Antibody substitutions against an iron-molybdenum cofactor biosynthesis domain

The surface our antibody covers combines strands, a helix near the end of the chain, and loops, one of them rich in acidic residues. It belongs to a dinitrogenase iron-molybdenum cofactor biosynthesis domain-containing protein from Spirochaetota. Every structure here is computed, and whether a change helps or hurts binding is a prediction that no experiment has checked.

The target sequence: MIRAIATDDKLTVSKVFGRARYFAIFKGDDSEPTFLEGTYAAEHGAGTGAAALLAGQGVQEAIGPEFGPKAQEALIQVGIALTIAKAGTSFAELVQR

The starting antibody Fv: VH: EVQLQQSGAELVRPGALVKLSCKASGFGRFSRKIHWVKQRPEQGLELIGWISLGSGKTIYDPKFQDKASITADTSSNTAYLQLSSLTSEDTAVYYCARSNVYELAYWGQGTTLTVSS VL: DIKMTQSPSSMSASLGESVTITCKASRDIDNYLSWYQQKPWKSPKTLIYYATTLADGVPSRFSGSGSGQDYSLTISSLESDDTATYYCLQRFSKLGTFGSGTKLELK

Backbone model:
Amino acid sequence: MIRAIATDDKLTVSKVFGRARYFAIFKGDDSEPTFLEGTYAAEHGAGTGAAALLAGQGVQEAIGPEFGPKAQEALIQVGIALTIAKAGTSFAELVQR
Amino acid sequence: EVQLQQSGAELVRPGALVKLSCKASGFGRFSRKIHWVKQRPEQGLELIGWISLGSGKTIYDPKFQDKASITADTSSNTAYLQLSSLTSEDTAVYYCARSNVYELAYWGQGTTLTVSS
Amino acid sequence: DIKMTQSPSSMSASLGESVTITCKASRDIDNYLSWYQQKPWKSPKTLIYYATTLADGVPSRFSGSGSGQDYSLTISSLESDDTATYYCLQRFSKLGTFGSGTKLELK
């Protein structure tokens, strides 16, 4: 029900998940996201940090273009489903899928 | 492809009640809101409220709170707008529109309601 | 309760000119603003969303600008097909609010 899309520009899917500048959080029935600042500036563990951030928001599905092995493991560990979407795909297209 | 098909024109008397429908087709990964919009002749657009087809949650503009009732049938992806205690001020075209992330992306064709004494 | 002040209410312009339509919100709406075109007897069509992003299939002579409380739609190289009423919509609030509209006619 709560979903996150990794993004660098608040309009399209980011180039990578763990280094995304923002996460767009879609709660329940709302099609209008709120934005969290991502863990893009972390010196290490950006993907693990992103997974923890999203888990703290109650996110159930993470949508991103590429999940590195550490990010994938962290997301699975916290019970967040992964969905791959091509980098640059617009939010408008994604919410119609 | 997402499409919104609205019910046909209505001619009703003052004090009556009318129920307009909006059938959405297409599927998405996110819950979708159906908005109802009023446009009186030669006037601008007014948001009445919306319903989520997923949860049934509704939000109304306070100005329409005692006038309008928005419901949905999730099995048929149909939203309804019920208008009560009709007056000449309710004569308008009523649109349904489906929101997308930042916009009202899909619009029905509109239903003309005429309240005639 | 967010008020949208749209201006002008109407205007005339010549083919090939540029026009600018403005919307001012009663508070910061963080770029949650979209612009719509409505032709007579037709449903509205999205031109711009998120203040500056051009909707698919919309000519680039339409552009959006602004931030905070102040937003503008600019239409350059006006064509006769641009005769329409234009609306802004804020969706920062749960419901949203339309501007009052701007009727544009080509001379």
């Amino acid at each position: 029900m709560i979903r996150a899309i990794a993004t660098d520009d608040k309009l399209t899917v980011s180039k990578v998940f763990g280094r995304a500048r923002y996460f767009a959080i879609f709660k329940g029935d709302d099609s209008e996201p709120t934005f969290l600042e991502g863990t893009y500036a972390a010196e290490h563990g950006a993907g693990t940090g992103a997974a923890a951030l999203l888990a703290g928001q109650g996110v159930q599905e993470a949508i991103g273009p590429e999940f590195g092995p550490k990010a994938q493991e962290a997301l699975i560990q916290v019970g967040i489903a992964l969905t791959i979407a091509k980098a640059g795909t617009s939010f408008a297209e994604l919410v119609q899928r | 492809e997402v499409q919104l098909q609205q019910s046909g024109a209505e001619l009703v008397r003052p004090g009556a009640l009318v129920k307009l429908s909006c059938k959405a087709s297409g599927f998405g990964r996110f819950s979708r809101k159906i908005h109802w919009v009023k446009q009186r002749p030669e006037q601008g657009l007014e948001l009445i409220g919306w319903i989520s087809l997923g949860s049934g949650k509704t939000i109304y503009d306070p100005k329409f709170q005692d006038k309008a009732s928005i419901t949905a049938d999730t099995s048929s992806n149909t939203a309804y707008l019920q208008l009560s205690s009709l007056t000449s001020e309710d004569t308008a075209v009523y649109y349904c529109a489906r929101s997308n992330v930042y916009e009202l992306a899909y619009w029905g064709q509109g239903t003309t309601l005429t309240v005639s004494s | 309760d967010i008020k949208m002040t749209q201006s002008p209410s109407s205007m005339s312009a010549s083919l090939g000119e540029s026009v600018t339509i403005t919307c001012k919100a009663s508070r910061d709406i963080d770029n949650y603003l979209s612009w719509y075109q409505q032709k007579p007897w037709k449903s509205p069509k999205t031109l711009i969303y998120y203040a500056t992003t051009l909707a698919d299939g919309v000519p680039s002579r339409f552009s959006g600008s602004g931030s905070g409380q102040d937003y503008s739609l600019t239409i350059s190289s006006l064509e006769s097909d641009d005769t329409a009423t234009y609306y802004c919509l804020q969706r920062f609030s749960k419901l949203g609010t339309f501007g009052s509209g701007t009727k544009l006619e080509l001379k």

Numbering runs sequentially along each chain. HC and LC mark the antibody's heavy and light chains, and residues without either label are the target's. Each variant is built on and compared with the reference, the best design so far.

1. We begin with HC F30G, which is predicted to be strongly deleterious. In CDR-H1, HC Phe30 rests against Arg3, Phe26 and Val95, where the strands meet the helix. With glycine, the antibody cannot be placed reliably, suggesting that the interface depends on filling this largely nonpolar site.

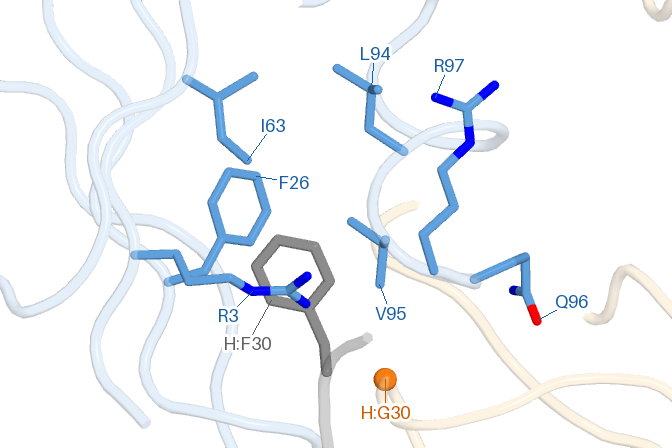
HC F30G near target Arg3, Phe26 and Val95, with the old side chain gray, the new orange and target residues blue. Dashes in these pictures mark polar contacts in a single prediction; the discussion ignores those that don't recur across predictions.

2. For HC F30Y, the predicted effect is also strongly deleterious. The ring is still there, yet no dependable binding mode emerges. Perhaps the added hydroxyl finds neither room nor a partner where phenylalanine meets Phe26 and Val95.

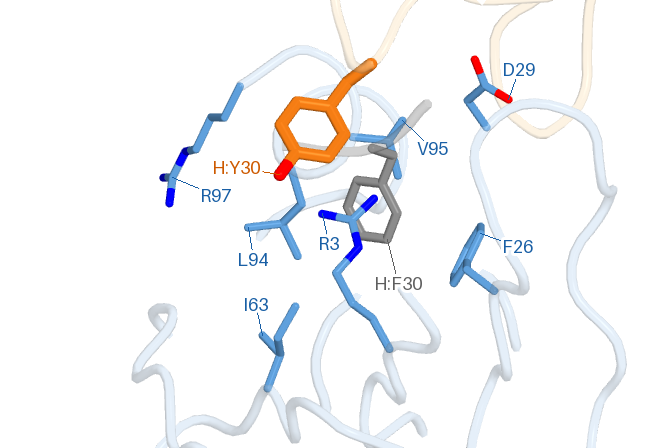
HC F30Y with target Arg3, Phe26 and Val95.

3. HC R98H is predicted to be neutral. This CDR-H3 arginine only grazes Val95, and histidine only grazes Gln96. HC Tyr106 loses its hydrogen bond to Gln96 at no evident cost, so this edge appears to matter little. The reference stands.

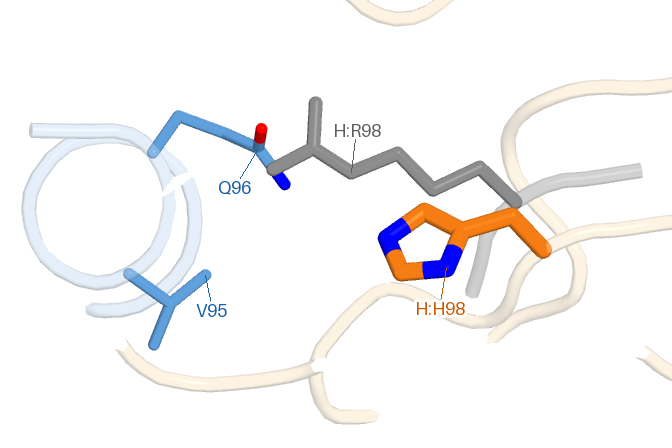
HC R98H beside target Val95 and Gln96.

4. Together, HC G28D, F30V and Y106L are predicted to be severely deleterious. HC Gly28 skirts the end of the target chain, HC Phe30 fills its nonpolar site, and HC Tyr106 bonds to Gln96. The variant has no trustworthy placement. Losing the ring at HC position 30 is a plausible cause, though we cannot separate the substitutions.

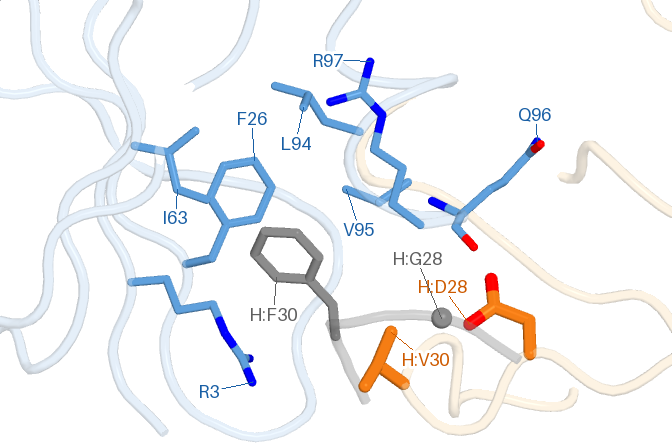
HC F30V and G28D, overlaid on the earlier pose, near target Phe26, Val95 and Arg97.

5. LC Y32R is predicted to be beneficial, and becomes the reference. In CDR-L1, tyrosine and arginine both hydrogen-bond to the backbone of Pro33, while HC Tyr106 loses its bond to Gln96. The contacts do not explain the gain, although a positive charge may suit the neighboring acidic loop.

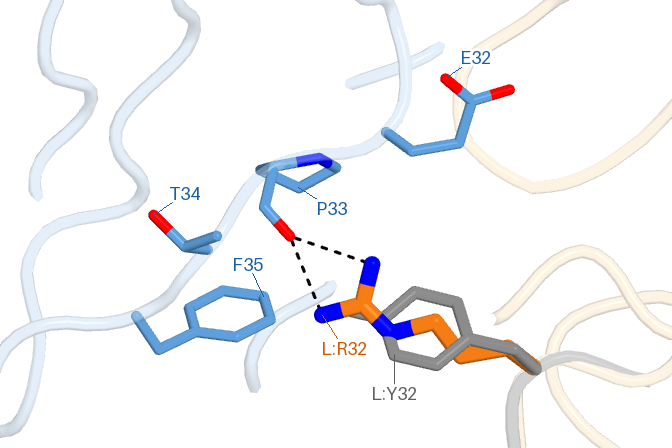
LC Y32R beside target Glu32 and Pro33.

6. The combination of HC F30L, V101E and Y106E is predicted to be strongly deleterious. In the reference, HC Phe30 also reaches Ile63, HC Tyr106 leans on Gln96, and HC Val101 in CDR-H3 nestles among Phe26, Pro33, Phe91 and Val95. The modelled complex now becomes unreliable. Burying glutamate in valine's place should be costly, but the other substitutions may contribute.

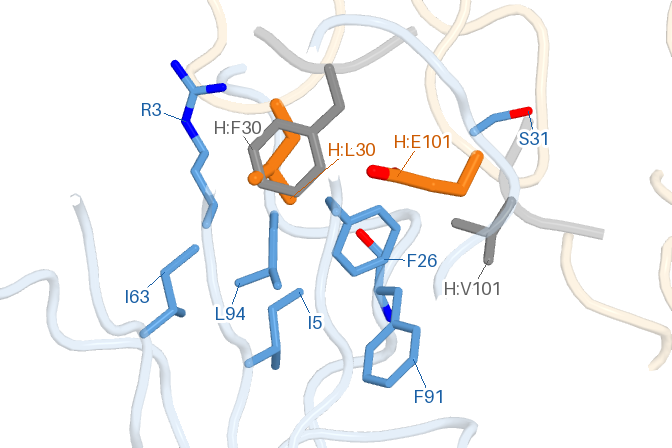
HC F30L and V101E among target Phe26, Ile63 and Phe91.

7. With HC G54L, the prediction is neutral. In CDR-H2, glycine's backbone hydrogen bond to Asp29 gives way to leucine lying against that residue, and HC Tyr106 regains its bond to Gln96. The exchange seems to balance out, and we keep glycine.

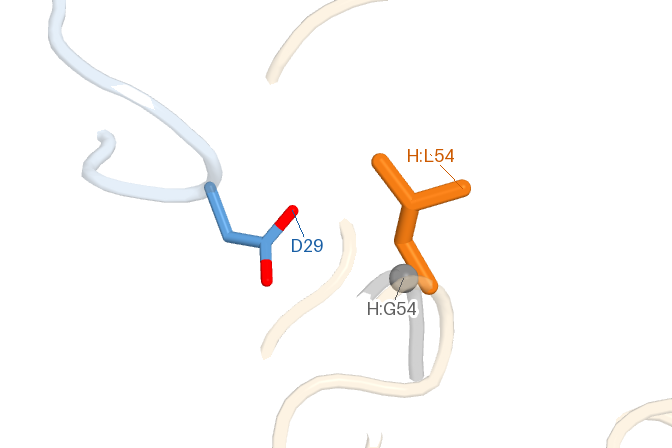
HC G54L beside target Asp29.

8. HC F30W with S31I is predicted to be beneficial. Tryptophan keeps phenylalanine's contacts and extends to Ile5. Isoleucine settles against Ser31 and Val95, which serine only brushed. Meanwhile, Glu32 trades its salt bridge with HC Lys33 for one with LC Arg32. Fuller nonpolar packing probably helps, though neither substitution can take sole credit. Both enter the reference.

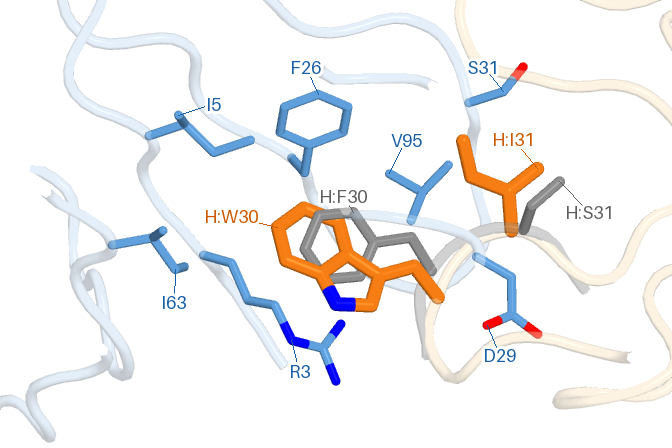
HC F30W and S31I with target Ile5, Phe26, Ser31 and Val95.

9. Pairing HC W30E with LC Y50E is predicted to be heavily deleterious. The tryptophan occupies the site beside Phe26, and LC Tyr50 in CDR-L2 covers Lys10 and Leu11. With glutamates at both positions, no credible binding mode is found. Nearby Arg3 and Lys10 offer opposite charges, but these apparently cannot make up for the lost rings.

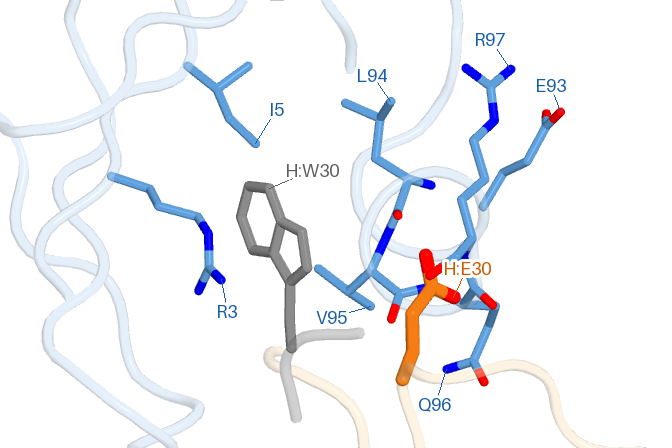
HC W30E, overlaid on the earlier pose, near target Arg3, Ile5 and Val95.

10. LC R32H and R91Y are jointly predicted to be deleterious. Both arginines form salt bridges with Glu32. LC Arg32 also bonds to the Pro33 backbone, and LC Arg91, in CDR-L3, to Ser31. Histidine hardly reaches Glu32 and tyrosine merely lies against it, so the missing polar interactions are the likely cost.

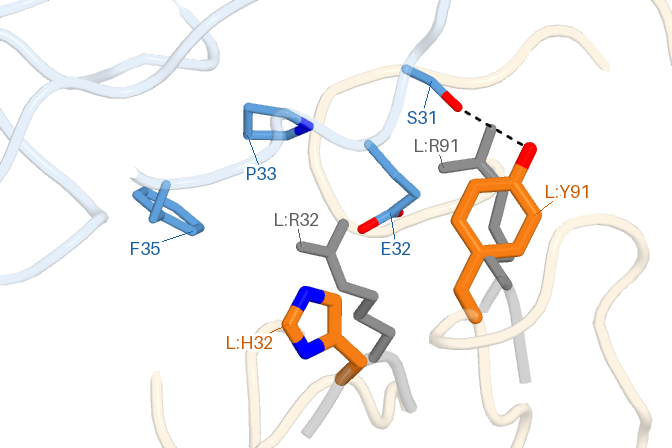
LC R91Y and R32H around target Ser31, Glu32 and Pro33.

11. For HC V101N, Y102H and Y106Q, the predicted result is strongly deleterious. Beside the enclosed HC Val101, HC Tyr102 bonds to the Lys10 backbone and contacts Leu11 and Pro33, while HC Tyr106 is now marginal. The variant cannot be positioned with confidence. Reduced nonpolar contact at HC positions 101 and 102 could be responsible.

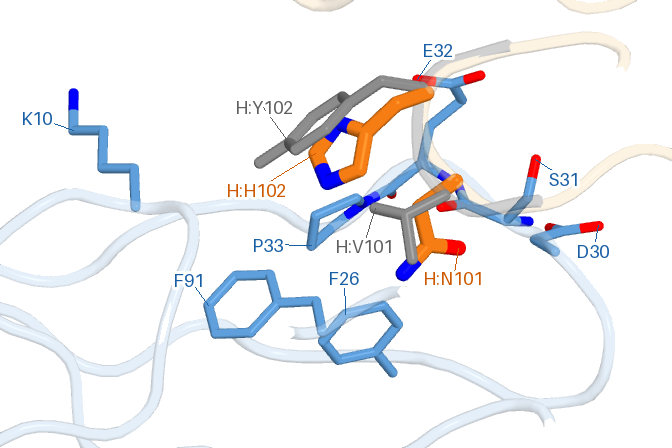
HC V101N and Y102H, overlaid on the earlier pose, near target Lys10, Phe26, Pro33 and Phe91.

12. On its own, HC V101H is predicted to be severely deleterious. Valine fits among Phe26, Pro33, Phe91 and Val95, whereas histidine leaves the binding mode unresolved. Together with the glutamate and asparagine variants, this suggests a pocket that wants something compact and nonpolar.

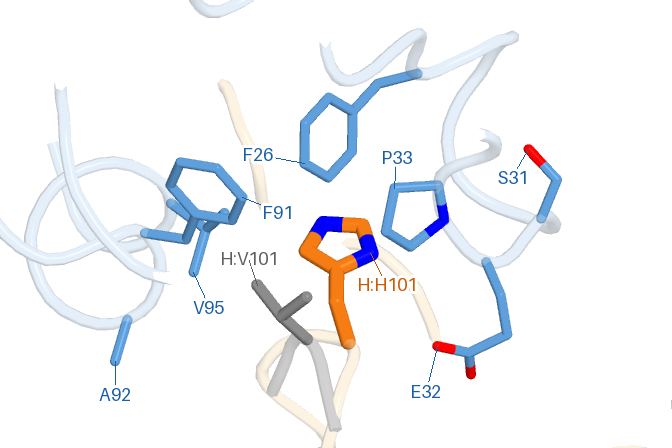
HC V101H among target Phe26, Pro33, Phe91 and Val95.

13. HC R29G, I31L and S55T are predicted to be beneficial as a set, and all are carried forward. HC Arg29, which initially paired with Glu61, sits close to the like-charged Arg3 in the reference. Glycine removes that charge and gives up a backbone bond to Arg97. Leucine keeps isoleucine's contacts and adds Asp29, while threonine makes no lasting contact where serine skimmed Asp29. HC Trp30 gains a backbone bond to Val95, and HC Lys33 closes against Asp30. Less repulsion and a snugger CDR-H1 may both contribute.

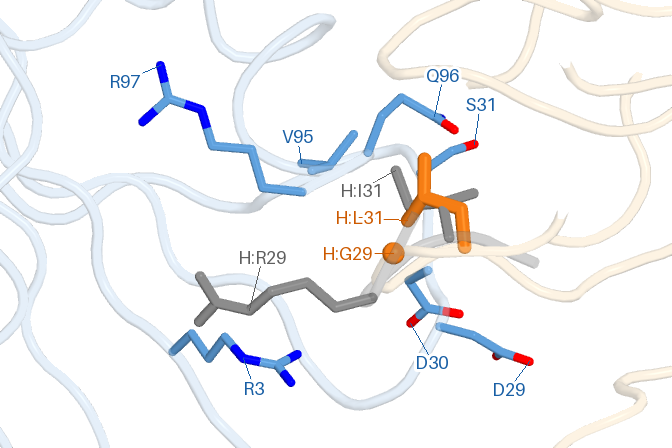
HC I31L and R29G near target Arg3, Asp29, Val95 and Arg97.

14. HC S99K combined with LC R32V is predicted to be strongly deleterious. In CDR-H3, lysine replaces a faint contact with Ser31 by a salt bridge to Glu32, and HC Lys33 bridges to Glu32 as well. Valine, however, loses arginine's links to Glu32 and Pro33. HC Leu31 and HC Lys33 slip off Asp29, and HC Tyr102 loses a backbone bond to Ser31. The new salt bridges seem unable to offset this wider disruption.

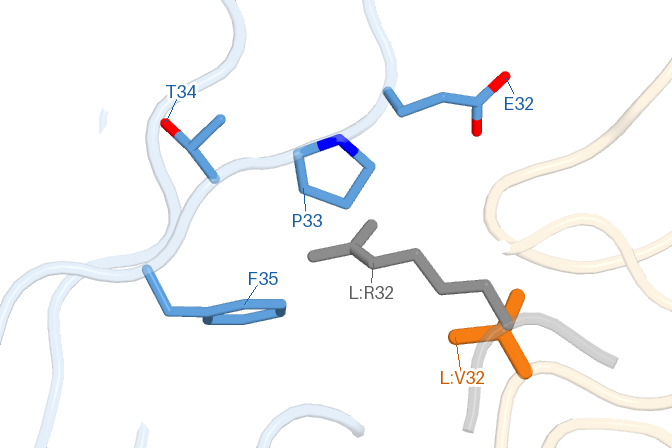
LC R32V beside target Glu32 and Pro33.

15. The prediction for HC L31G, HC N100R and LC R32L is strongly deleterious. Glycine gives up leucine's packing against Asp29, Ser31 and Val95. At HC position 100, arginine contacts Ala92 as asparagine did, while the new LC leucine loses the hold on Glu32 and Pro33. HC Gly54 gains a bond to Asp29, but HC Tyr102 loses its bond to Ser31. The losses around the acidic loop probably dominate.

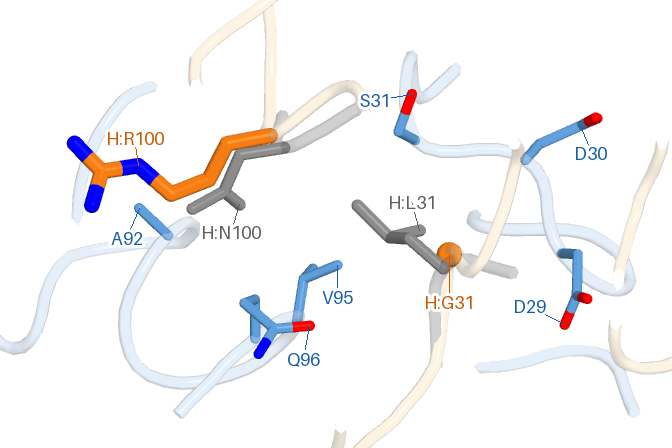
HC N100R and L31G near target Asp29, Ser31, Ala92 and Val95.

16. LC T53W is predicted to be deleterious. In CDR-L2, threonine scarcely meets Leu11, whereas tryptophan presses against it, joined by LC Tyr49. HC Gly29 and HC Arg98 also gain hydrogen bonds to Arg97 and Gln96, respectively. These added contacts leave the decline unexplained.

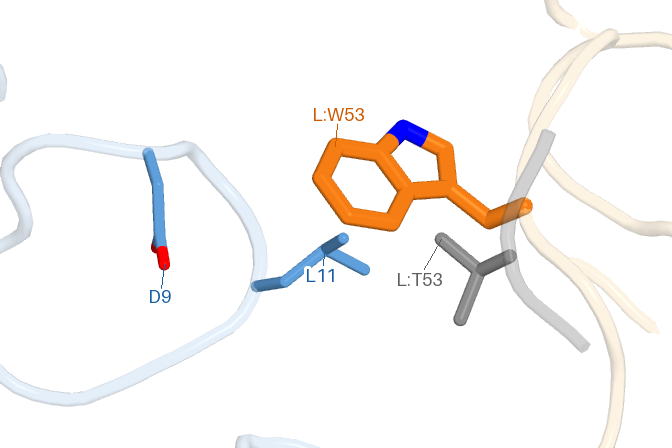
LC T53W near target Asp9 and Leu11.

17. Taken together, HC G28S and S52K are predicted to be deleterious. The new serine bonds to the backbone of Gln96, which glycine only skirted. In CDR-H2, lysine exchanges serine's hydrogen bond to Asp29 for salt bridges with Asp29 and Asp30, but HC Lys33 loses its packing against both. The two lysines may be competing for the same aspartates.

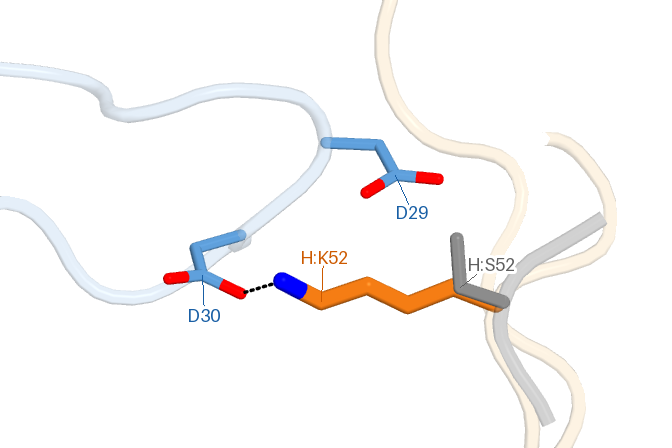
HC S52K beside target Asp29 and Asp30.

The best design overall is variant 13, which carries HC R29G, F30W, S31L and S55T with LC Y32R. It is predicted to bind far better than the start, with a confidently modelled interface.

Its sequence: VH: EVQLQQSGAELVRPGALVKLSCKASGFGGWLRKIHWVKQRPEQGLELIGWISLGTGKTIYDPKFQDKASITADTSSNTAYLQLSSLTSEDTAVYYCARSNVYELAYWGQGTTLTVSS VL: DIKMTQSPSSMSASLGESVTITCKASRDIDNRLSWYQQKPWKSPKTLIYYATTLADGVPSRFSGSGSGQDYSLTISSLESDDTATYYCLQRFSKLGTFGSGTKLELK

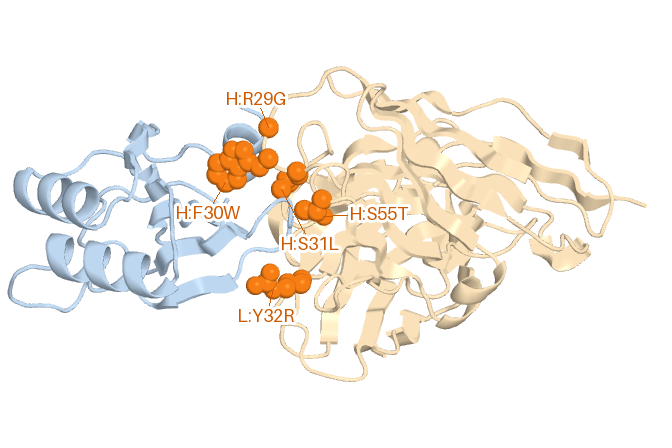
The final complex, with the target pale blue, the antibody pale orange and side chains that differ from the start as orange spheres.

So what does this target want? The predictions favor two nonpolar anchors: a large aromatic, here tryptophan, at HC position 30 against Ile5, Phe26, Ile63 and Val95, and a compact valine at HC position 101 beside Pro33 and Phe91. The preferred design supports them with HC Leu31, and with HC Tyr102 and LC Tyr50 over Lys10 and Leu11. Along the acidic loop, the predictions favor LC Arg32 and LC Arg91 at Glu32, HC Lys33 at Asp30, and the small HC Ser52 at Asp29.

They argue against glycine or tyrosine at HC position 30, histidine at HC position 101, and tryptophan at LC position 53. More tentatively, because the evidence comes from combined substitutions, they disfavor acids at either anchor, a positive charge beside Arg3, and extra lysines crowding the acidic loop.